# Mutating a minibinder against a Shewanella DUF3319 protein

The surface covered by this binder consisted of a helix, where charged and hydrophobic side chains sat side by side, and the proline-rich loop that followed it. It belonged to a DUF3319 domain-containing protein from Shewanella.

Target sequence: MRKLIYQGFVLTNPDGLTNTWCLTIGEQRRVGSLFELRRQIHFYQELGVLPPPKPLHRRAGPKH

Starting minibinder, 84 residues: MSVMGRFRRYVRRHYKGSARSFARVGKRFMRRLVRSKREARYFMRWFRVHFEAALADEKSPRRVRALKRSAYGHFGRVYRRLPD

Here is the predicted structure of the unmutated complex.
Amino acid sequence: MRKLIYQGFVLTNPDGLTNTWCLTIGEQRRVGSLFELRRQIHFYQELGVLPPPKPLHRRAGPKH
Amino acid sequence: MSVMGRFRRYVRRHYKGSARSFARVGKRFMRRLVRSKREARYFMRWFRVHFEAALADEKSPRRVRALKRSAYGHFGRVYRRLPD
């Protein structure tokens, strides 16, 4: 598992791909690239809340 | 407290975590709590930066345009009525 500390926030990357970085703040979890997560950290630092999460991509067909 | 500090506090109390909610919170704050054209100019400039961040992952360009038109149209209407 990869780990990075950015401005006091812990980012982890269990899969090691460019878009699989993870940020957890309280009960909210965000996954994405470092660029995306740094943007979300800056929003959080300014406003004290996280921005809207990325829309989830569903697999083809309904969930069962 | 600055207009920006008041907006931060307002967001923390009322924001529901979606881009639509961020737009709604901004519109309500502008109407209810911004007191002058000077405060409005500071607020709108700062709001625009954070609204771009709140919209960054929205995949529908049509939805992005609609949310921006709604918020910025509302800001313009309120701004004209505010004292200098």

Nothing here was measured: the structures and effects on binding came from a structure prediction model and are presumably fair guesses. Each step mutated the working design, meaning the best binder so far, and was compared with it.

## Step 1: Ala56→Asp

Ala56→Asp, in the binder's third helix, was predicted to weaken binding and was dropped. The alanine had rested against target Arg39, while the variant could not be placed reliably. An aspartate might have paired with that arginine, but repulsion from nearby target Glu36 may have outweighed any attraction.

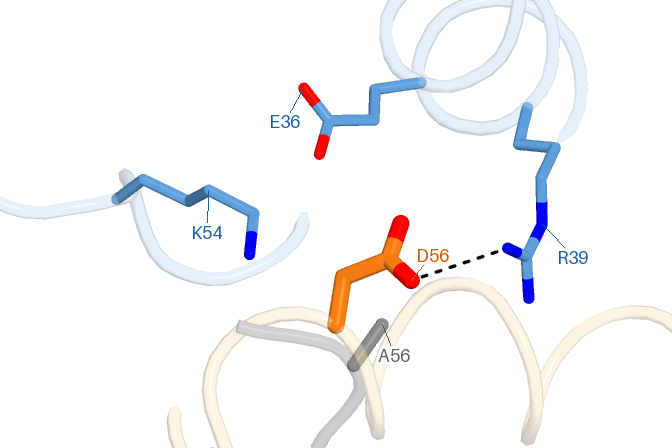
Ala56→Asp, with the old side chain in gray, the new one in orange, and target Glu36, Arg39 and Lys54 in blue. Here and below, any dashes link polar atoms that lie close in one sampled model; the text goes by what most predictions agree on, which may be fewer bonds.

## Step 2: Arg12→Asn and Asp57→Tyr

With Arg12→Asn in the first helix and Asp57→Tyr in the loop after the third, predicted affinity increased greatly. Both entered the working design.

Binder Arg12 had only grazed the target, whereas Asn12 hydrogen-bonded to the backbone of target Leu47. Binder Asp57 had formed a salt bridge with target Arg39 but sat close to the like-charged Glu36. The tyrosine instead hydrogen-bonded to target Glu36 and Gln40 and lay along Pro53, Lys54 and Pro55. Relief of charge repulsion plausibly helped, though this step could not separate the two mutations.

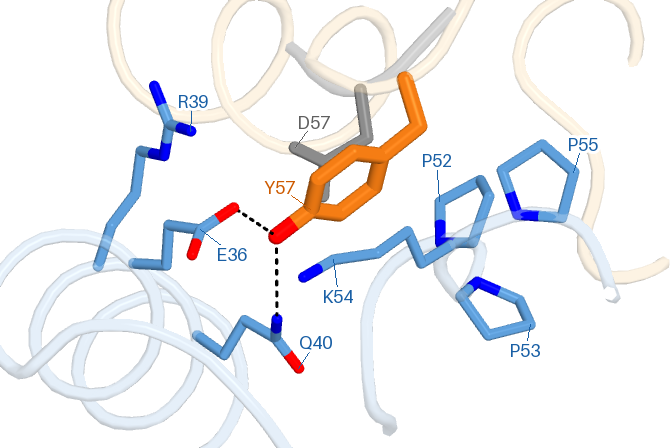
Asp57→Tyr among target Glu36, Arg39, Gln40 and the loop from Pro52 to Pro55.

## Step 3: Val11→Ile

Predicted affinity decreased with Val11→Ile in the first helix, so valine stayed. It had brushed target Leu47 and Val49, and the larger isoleucine settled against Val49. Hydrogen bonds appeared elsewhere, but binder His50 lost contact with target His42, and binder Ala53 with target Arg39 and Pro51. The extra bulk may have shifted the third helix's fit.

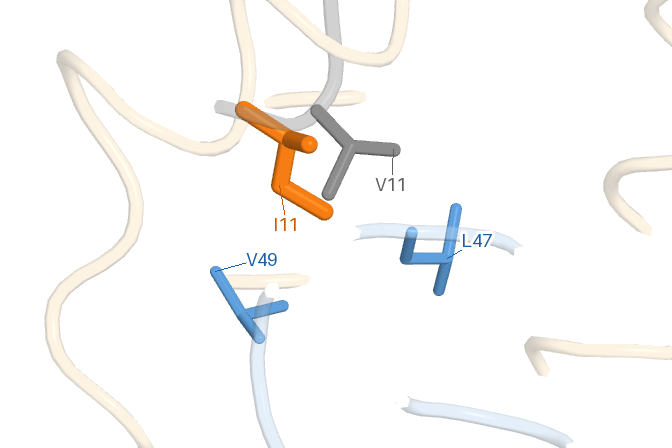
Val11→Ile beside target Leu47 and Val49.

## Step 4: Ala53→Val and Tyr57→Gly

Together, Ala53→Val in the third helix and Tyr57→Gly were predicted to weaken binding, and neither was kept. Valine retained the alanine's contacts with target Arg39, Phe43 and Pro51 and added Gln40. Glycine gave up the tyrosine's hydrogen bonds and hardly reached the target loop. Either a floppier binder loop or a branched side chain within a helix could have been responsible.

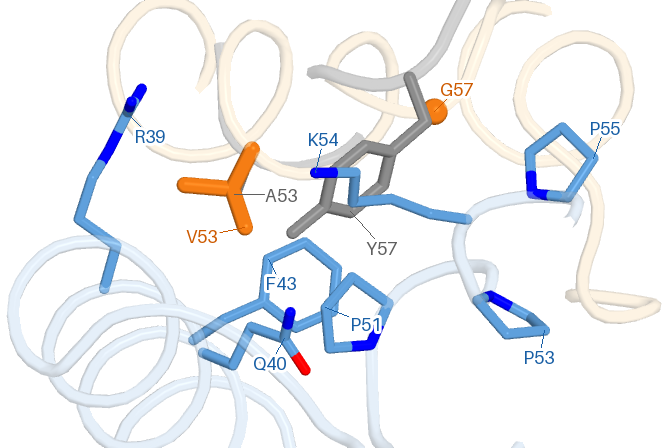
Tyr57→Gly and Ala53→Val with target Arg39, Gln40, Phe43, Pro51 and Pro53 to Pro55.

## Step 5: Gly17→Val

Gly17→Val, in the loop between the first two helices, sharply decreased predicted affinity and was discarded. The glycine had only skimmed target Pro52, and the variant had no dependable binding arrangement. Glycine allows backbone angles that other residues resist, and this turn may have needed them.

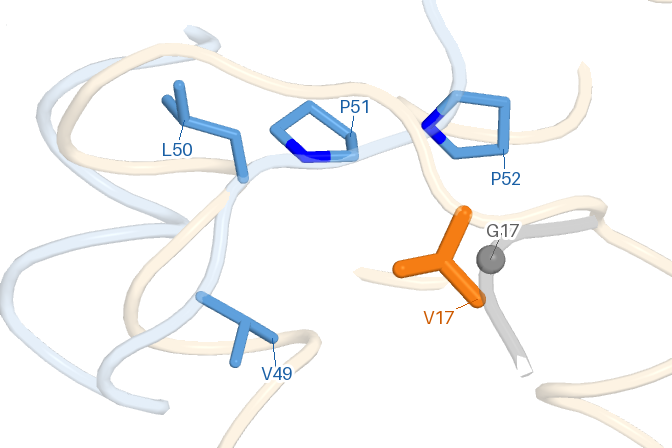
Gly17→Val overlaid on the working design's pose, near target Val49, Leu50, Pro51 and Pro52.

## Step 6: Tyr15→Asp

In the same loop, Tyr15→Asp was predicted to weaken binding severely, so tyrosine remained. Its ring had covered target Val49, and with aspartate the binder's placement became uncertain. A short, charged side chain was probably a poor partner for that hydrophobic patch.

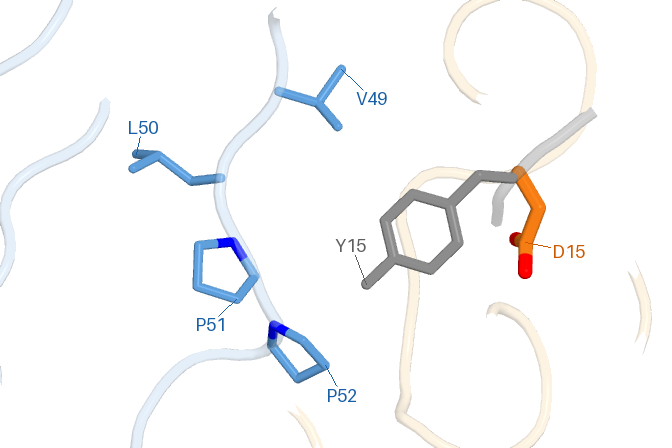
Tyr15→Asp laid onto the working design's pose, alongside target Val49 to Pro52.

## Step 7: Tyr57→Glu

A large decrease in predicted affinity followed Tyr57→Glu, which was rejected. Glutamate still touched target Pro53 and Lys54, but it lost the tyrosine's hydrogen bonds and put a negative charge back beside target Glu36. Repulsion was the likeliest cause.

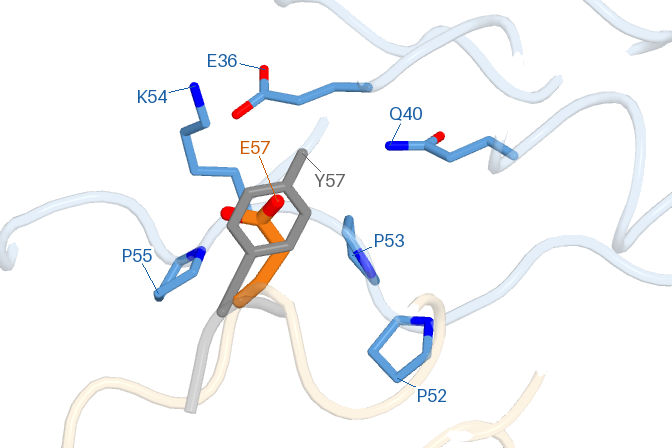
Tyr57→Glu with target Glu36, Gln40 and Pro52 to Pro55.

## Step 8: Gly17→Glu

Gly17→Glu was predicted to weaken binding greatly and was left behind. Glycine's faint contact with target Pro52 gave way to a complex too uncertain to interpret. Since valine and glutamate differ so much yet fared alike, the loss of glycine itself probably mattered most.

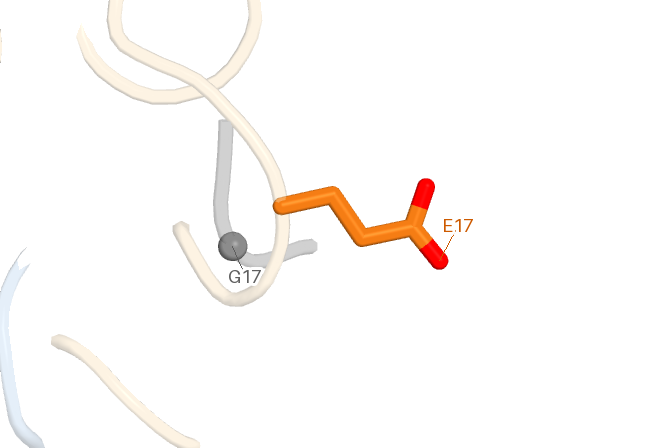
Gly17→Glu superimposed on the working design's pose, with no target residue near enough to draw.

## Step 9: Tyr57→Asn

Tyr57→Asn left predicted affinity about the same, and the working design kept tyrosine. Asparagine traded the hydrogen bonds to target Glu36 and Gln40 for bonding to the backbone of Pro52, while still touching Pro53 and Lys54. Binder Asn12 also lost its bond to target Leu47. An aromatic ring was apparently optional here.

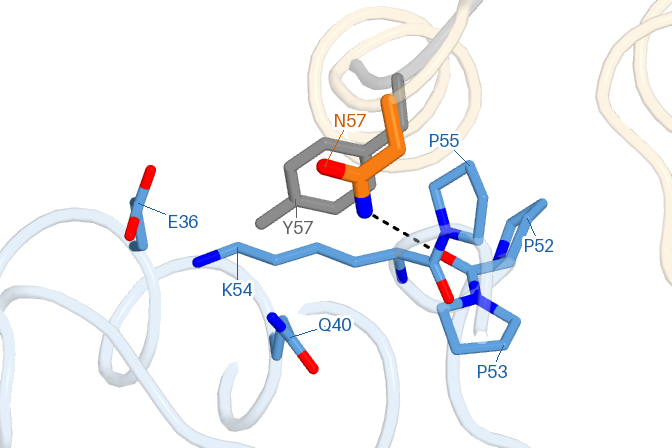
Tyr57→Asn near target Glu36, Gln40 and Pro52 to Pro55.

## Step 10: Arg8→Tyr and Tyr57→His

Predicted affinity decreased steeply when Arg8→Tyr was combined with Tyr57→His, and both were dropped. From the first helix, Arg8 had hydrogen-bonded to the backbone of target Gln45 and leaned on Leu47, while binder Tyr57 had spanned the target's helix and loop. The variant gave no trustworthy complex, and the blame could not be assigned to either mutation alone.

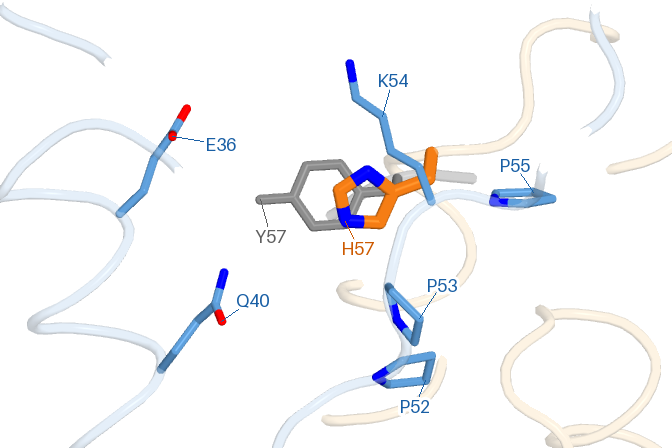
Tyr57→His with target Glu36, Gln40 and Pro52 to Pro55.

## Step 11: Gly17→Ile and Ala54→Gly

Gly17→Ile with Ala54→Gly was predicted to weaken binding substantially, so the working design stood. Binder Gly17 had lightly touched target Pro52, as had binder Ala54, which also skirted target Phe43 and Pro51. No reliable placement emerged afterward. The result matched earlier replacements of Gly17, although a new glycine could also have loosened the third helix.

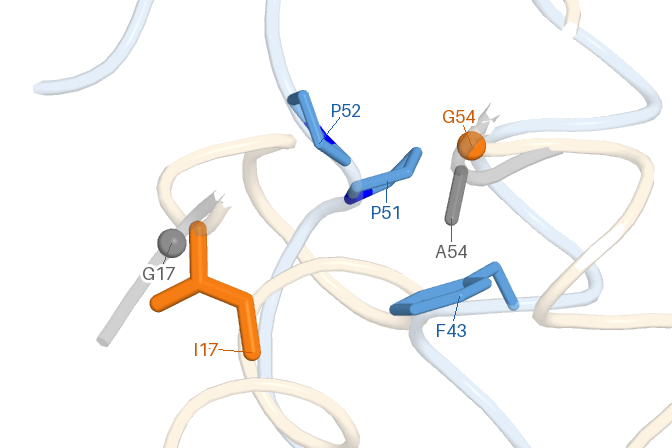
Ala54→Gly and Gly17→Ile overlaid on the working design's pose, with target Phe43, Pro51 and Pro52.

## Step 12: Tyr57→Ala

Predicted affinity hardly moved with Tyr57→Ala, and tyrosine was retained. Alanine simply rested on target Pro52, without the hydrogen bonds to Glu36 and Gln40, and binder Asn12 again lost its bond to target Leu47. That so small a residue sufficed suggested that avoiding negative charge here mattered more than any particular contact.

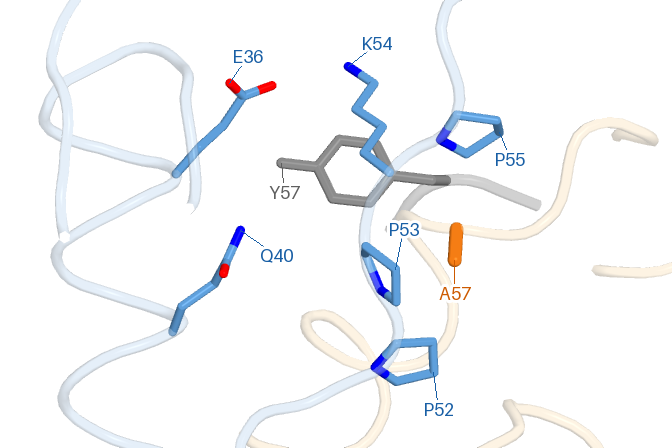
Tyr57→Ala beside target Glu36, Gln40 and Pro52 to Pro55.

## Step 13: Asn12→Tyr

Asn12→Tyr was predicted to strengthen binding and joined the working design. Asparagine's hydrogen bond to the backbone of target Leu47 disappeared, and tyrosine made no lasting target contact, so local contacts did not explain the gain. The effect may have been indirect: target Glu46 gained packing from binder Met4 and a hydrogen bond from binder His50.

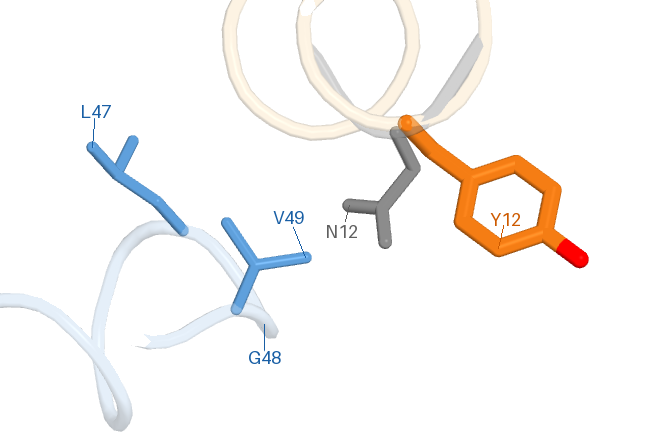
Asn12→Tyr near target Leu47, Gly48 and Val49.

## Step 14: Trp46→Arg

Trp46→Arg, in the third helix, increased predicted affinity and was carried forward. The tryptophan had scarcely reached target Glu46, whereas arginine formed a salt bridge with it. Pairing that acid with a long, positive side chain presumably outweighed the contact lost between binder Ala53 and target Phe43.

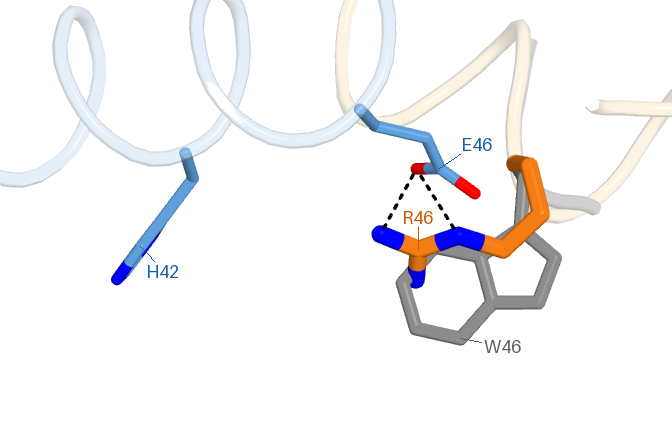
Trp46→Arg with target His42 and Glu46.

## Step 15: Ala53→Ile

Ala53→Ile made little difference to predicted affinity, so alanine stayed. Isoleucine kept the contacts with target Arg39 and Pro51 and regained Phe43. Elsewhere, binder Val11 met target Val49, and binder Tyr15 hydrogen-bonded to the backbone of target Leu50. The site seemed to have room for bulk, but the added contacts brought no clear benefit.

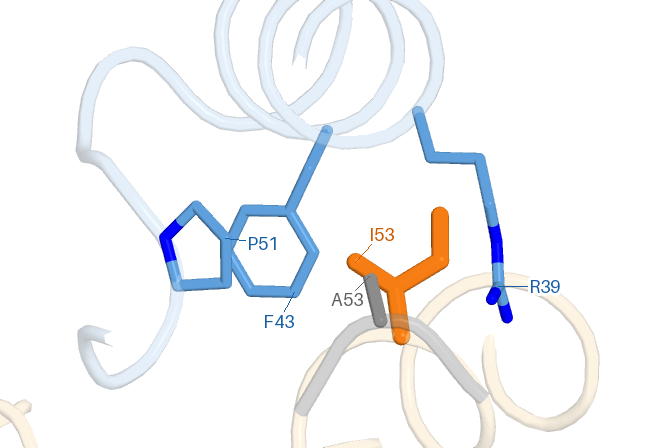
Ala53→Ile among target Arg39, Phe43 and Pro51.

## Step 16: Phe7→Ile

Phe7→Ile, in the first helix, was predicted to weaken binding drastically and was not adopted. The phenylalanine had pressed against target Leu47. Isoleucine only just reached it, and the binder sat differently on the target, suggesting that the larger ring had helped set its orientation.

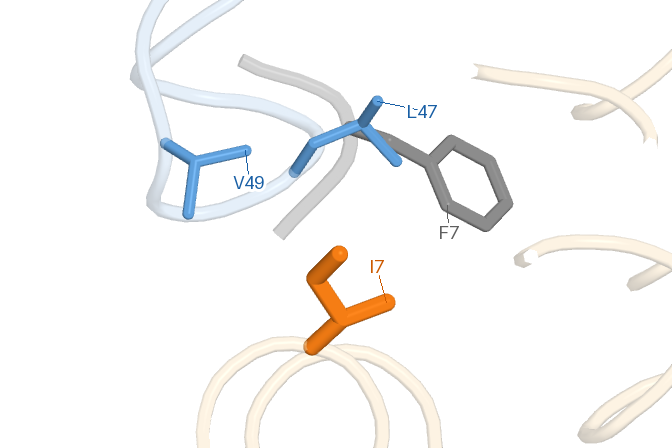
Phe7→Ile with target Leu47 and Val49, the earlier binder laid onto the new pose.

## The final design

The best design carried Arg12→Tyr (by way of asparagine), Trp46→Arg and Asp57→Tyr. Its predicted affinity was far higher than the starting binder's, and its interface was modelled with confidence.

Final sequence: MSVMGRFRRYVYRHYKGSARSFARVGKRFMRRLVRSKREARYFMRRFRVHFEAALAYEKSPRRVRALKRSAYGHFGRVYRRLPD

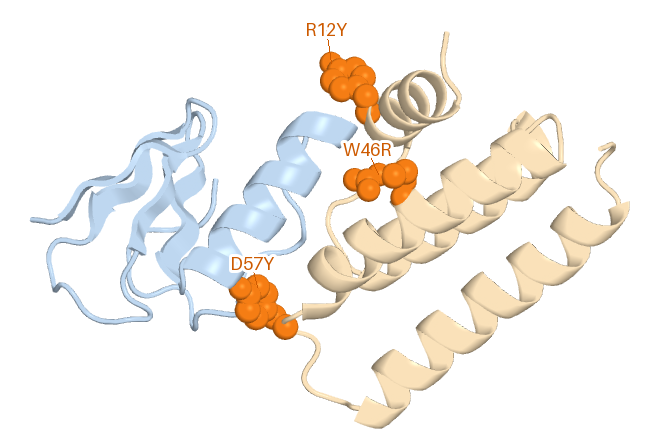
The whole final complex, with the target pale blue, the binder pale orange and the side chains that differ from the start as orange spheres.

## What this target wants from a binder

The predictions favored aromatic cover for the target's hydrophobic patch: binder Phe7 on target Leu47, binder Phe22 and His50 on target Phe43 and Leu47, and binder Tyr15 on target Val49. Beside that patch, they favored surrounding target Glu46 with a salt bridge from binder Arg46, a hydrogen bond from His50 and packing from Met4, while binder Arg8 held the backbone of target Gln45.

At binder position 57, neutral tyrosine, asparagine and alanine served about equally. Position 53 accepted alanine or isoleucine, and position 12 did better with tyrosine than asparagine, despite lacking a steady contact. The predictions argued against acidic residues at binder positions 15, 56 and 57, against isoleucine at 7 or 11, and against replacing the loop glycine at 17.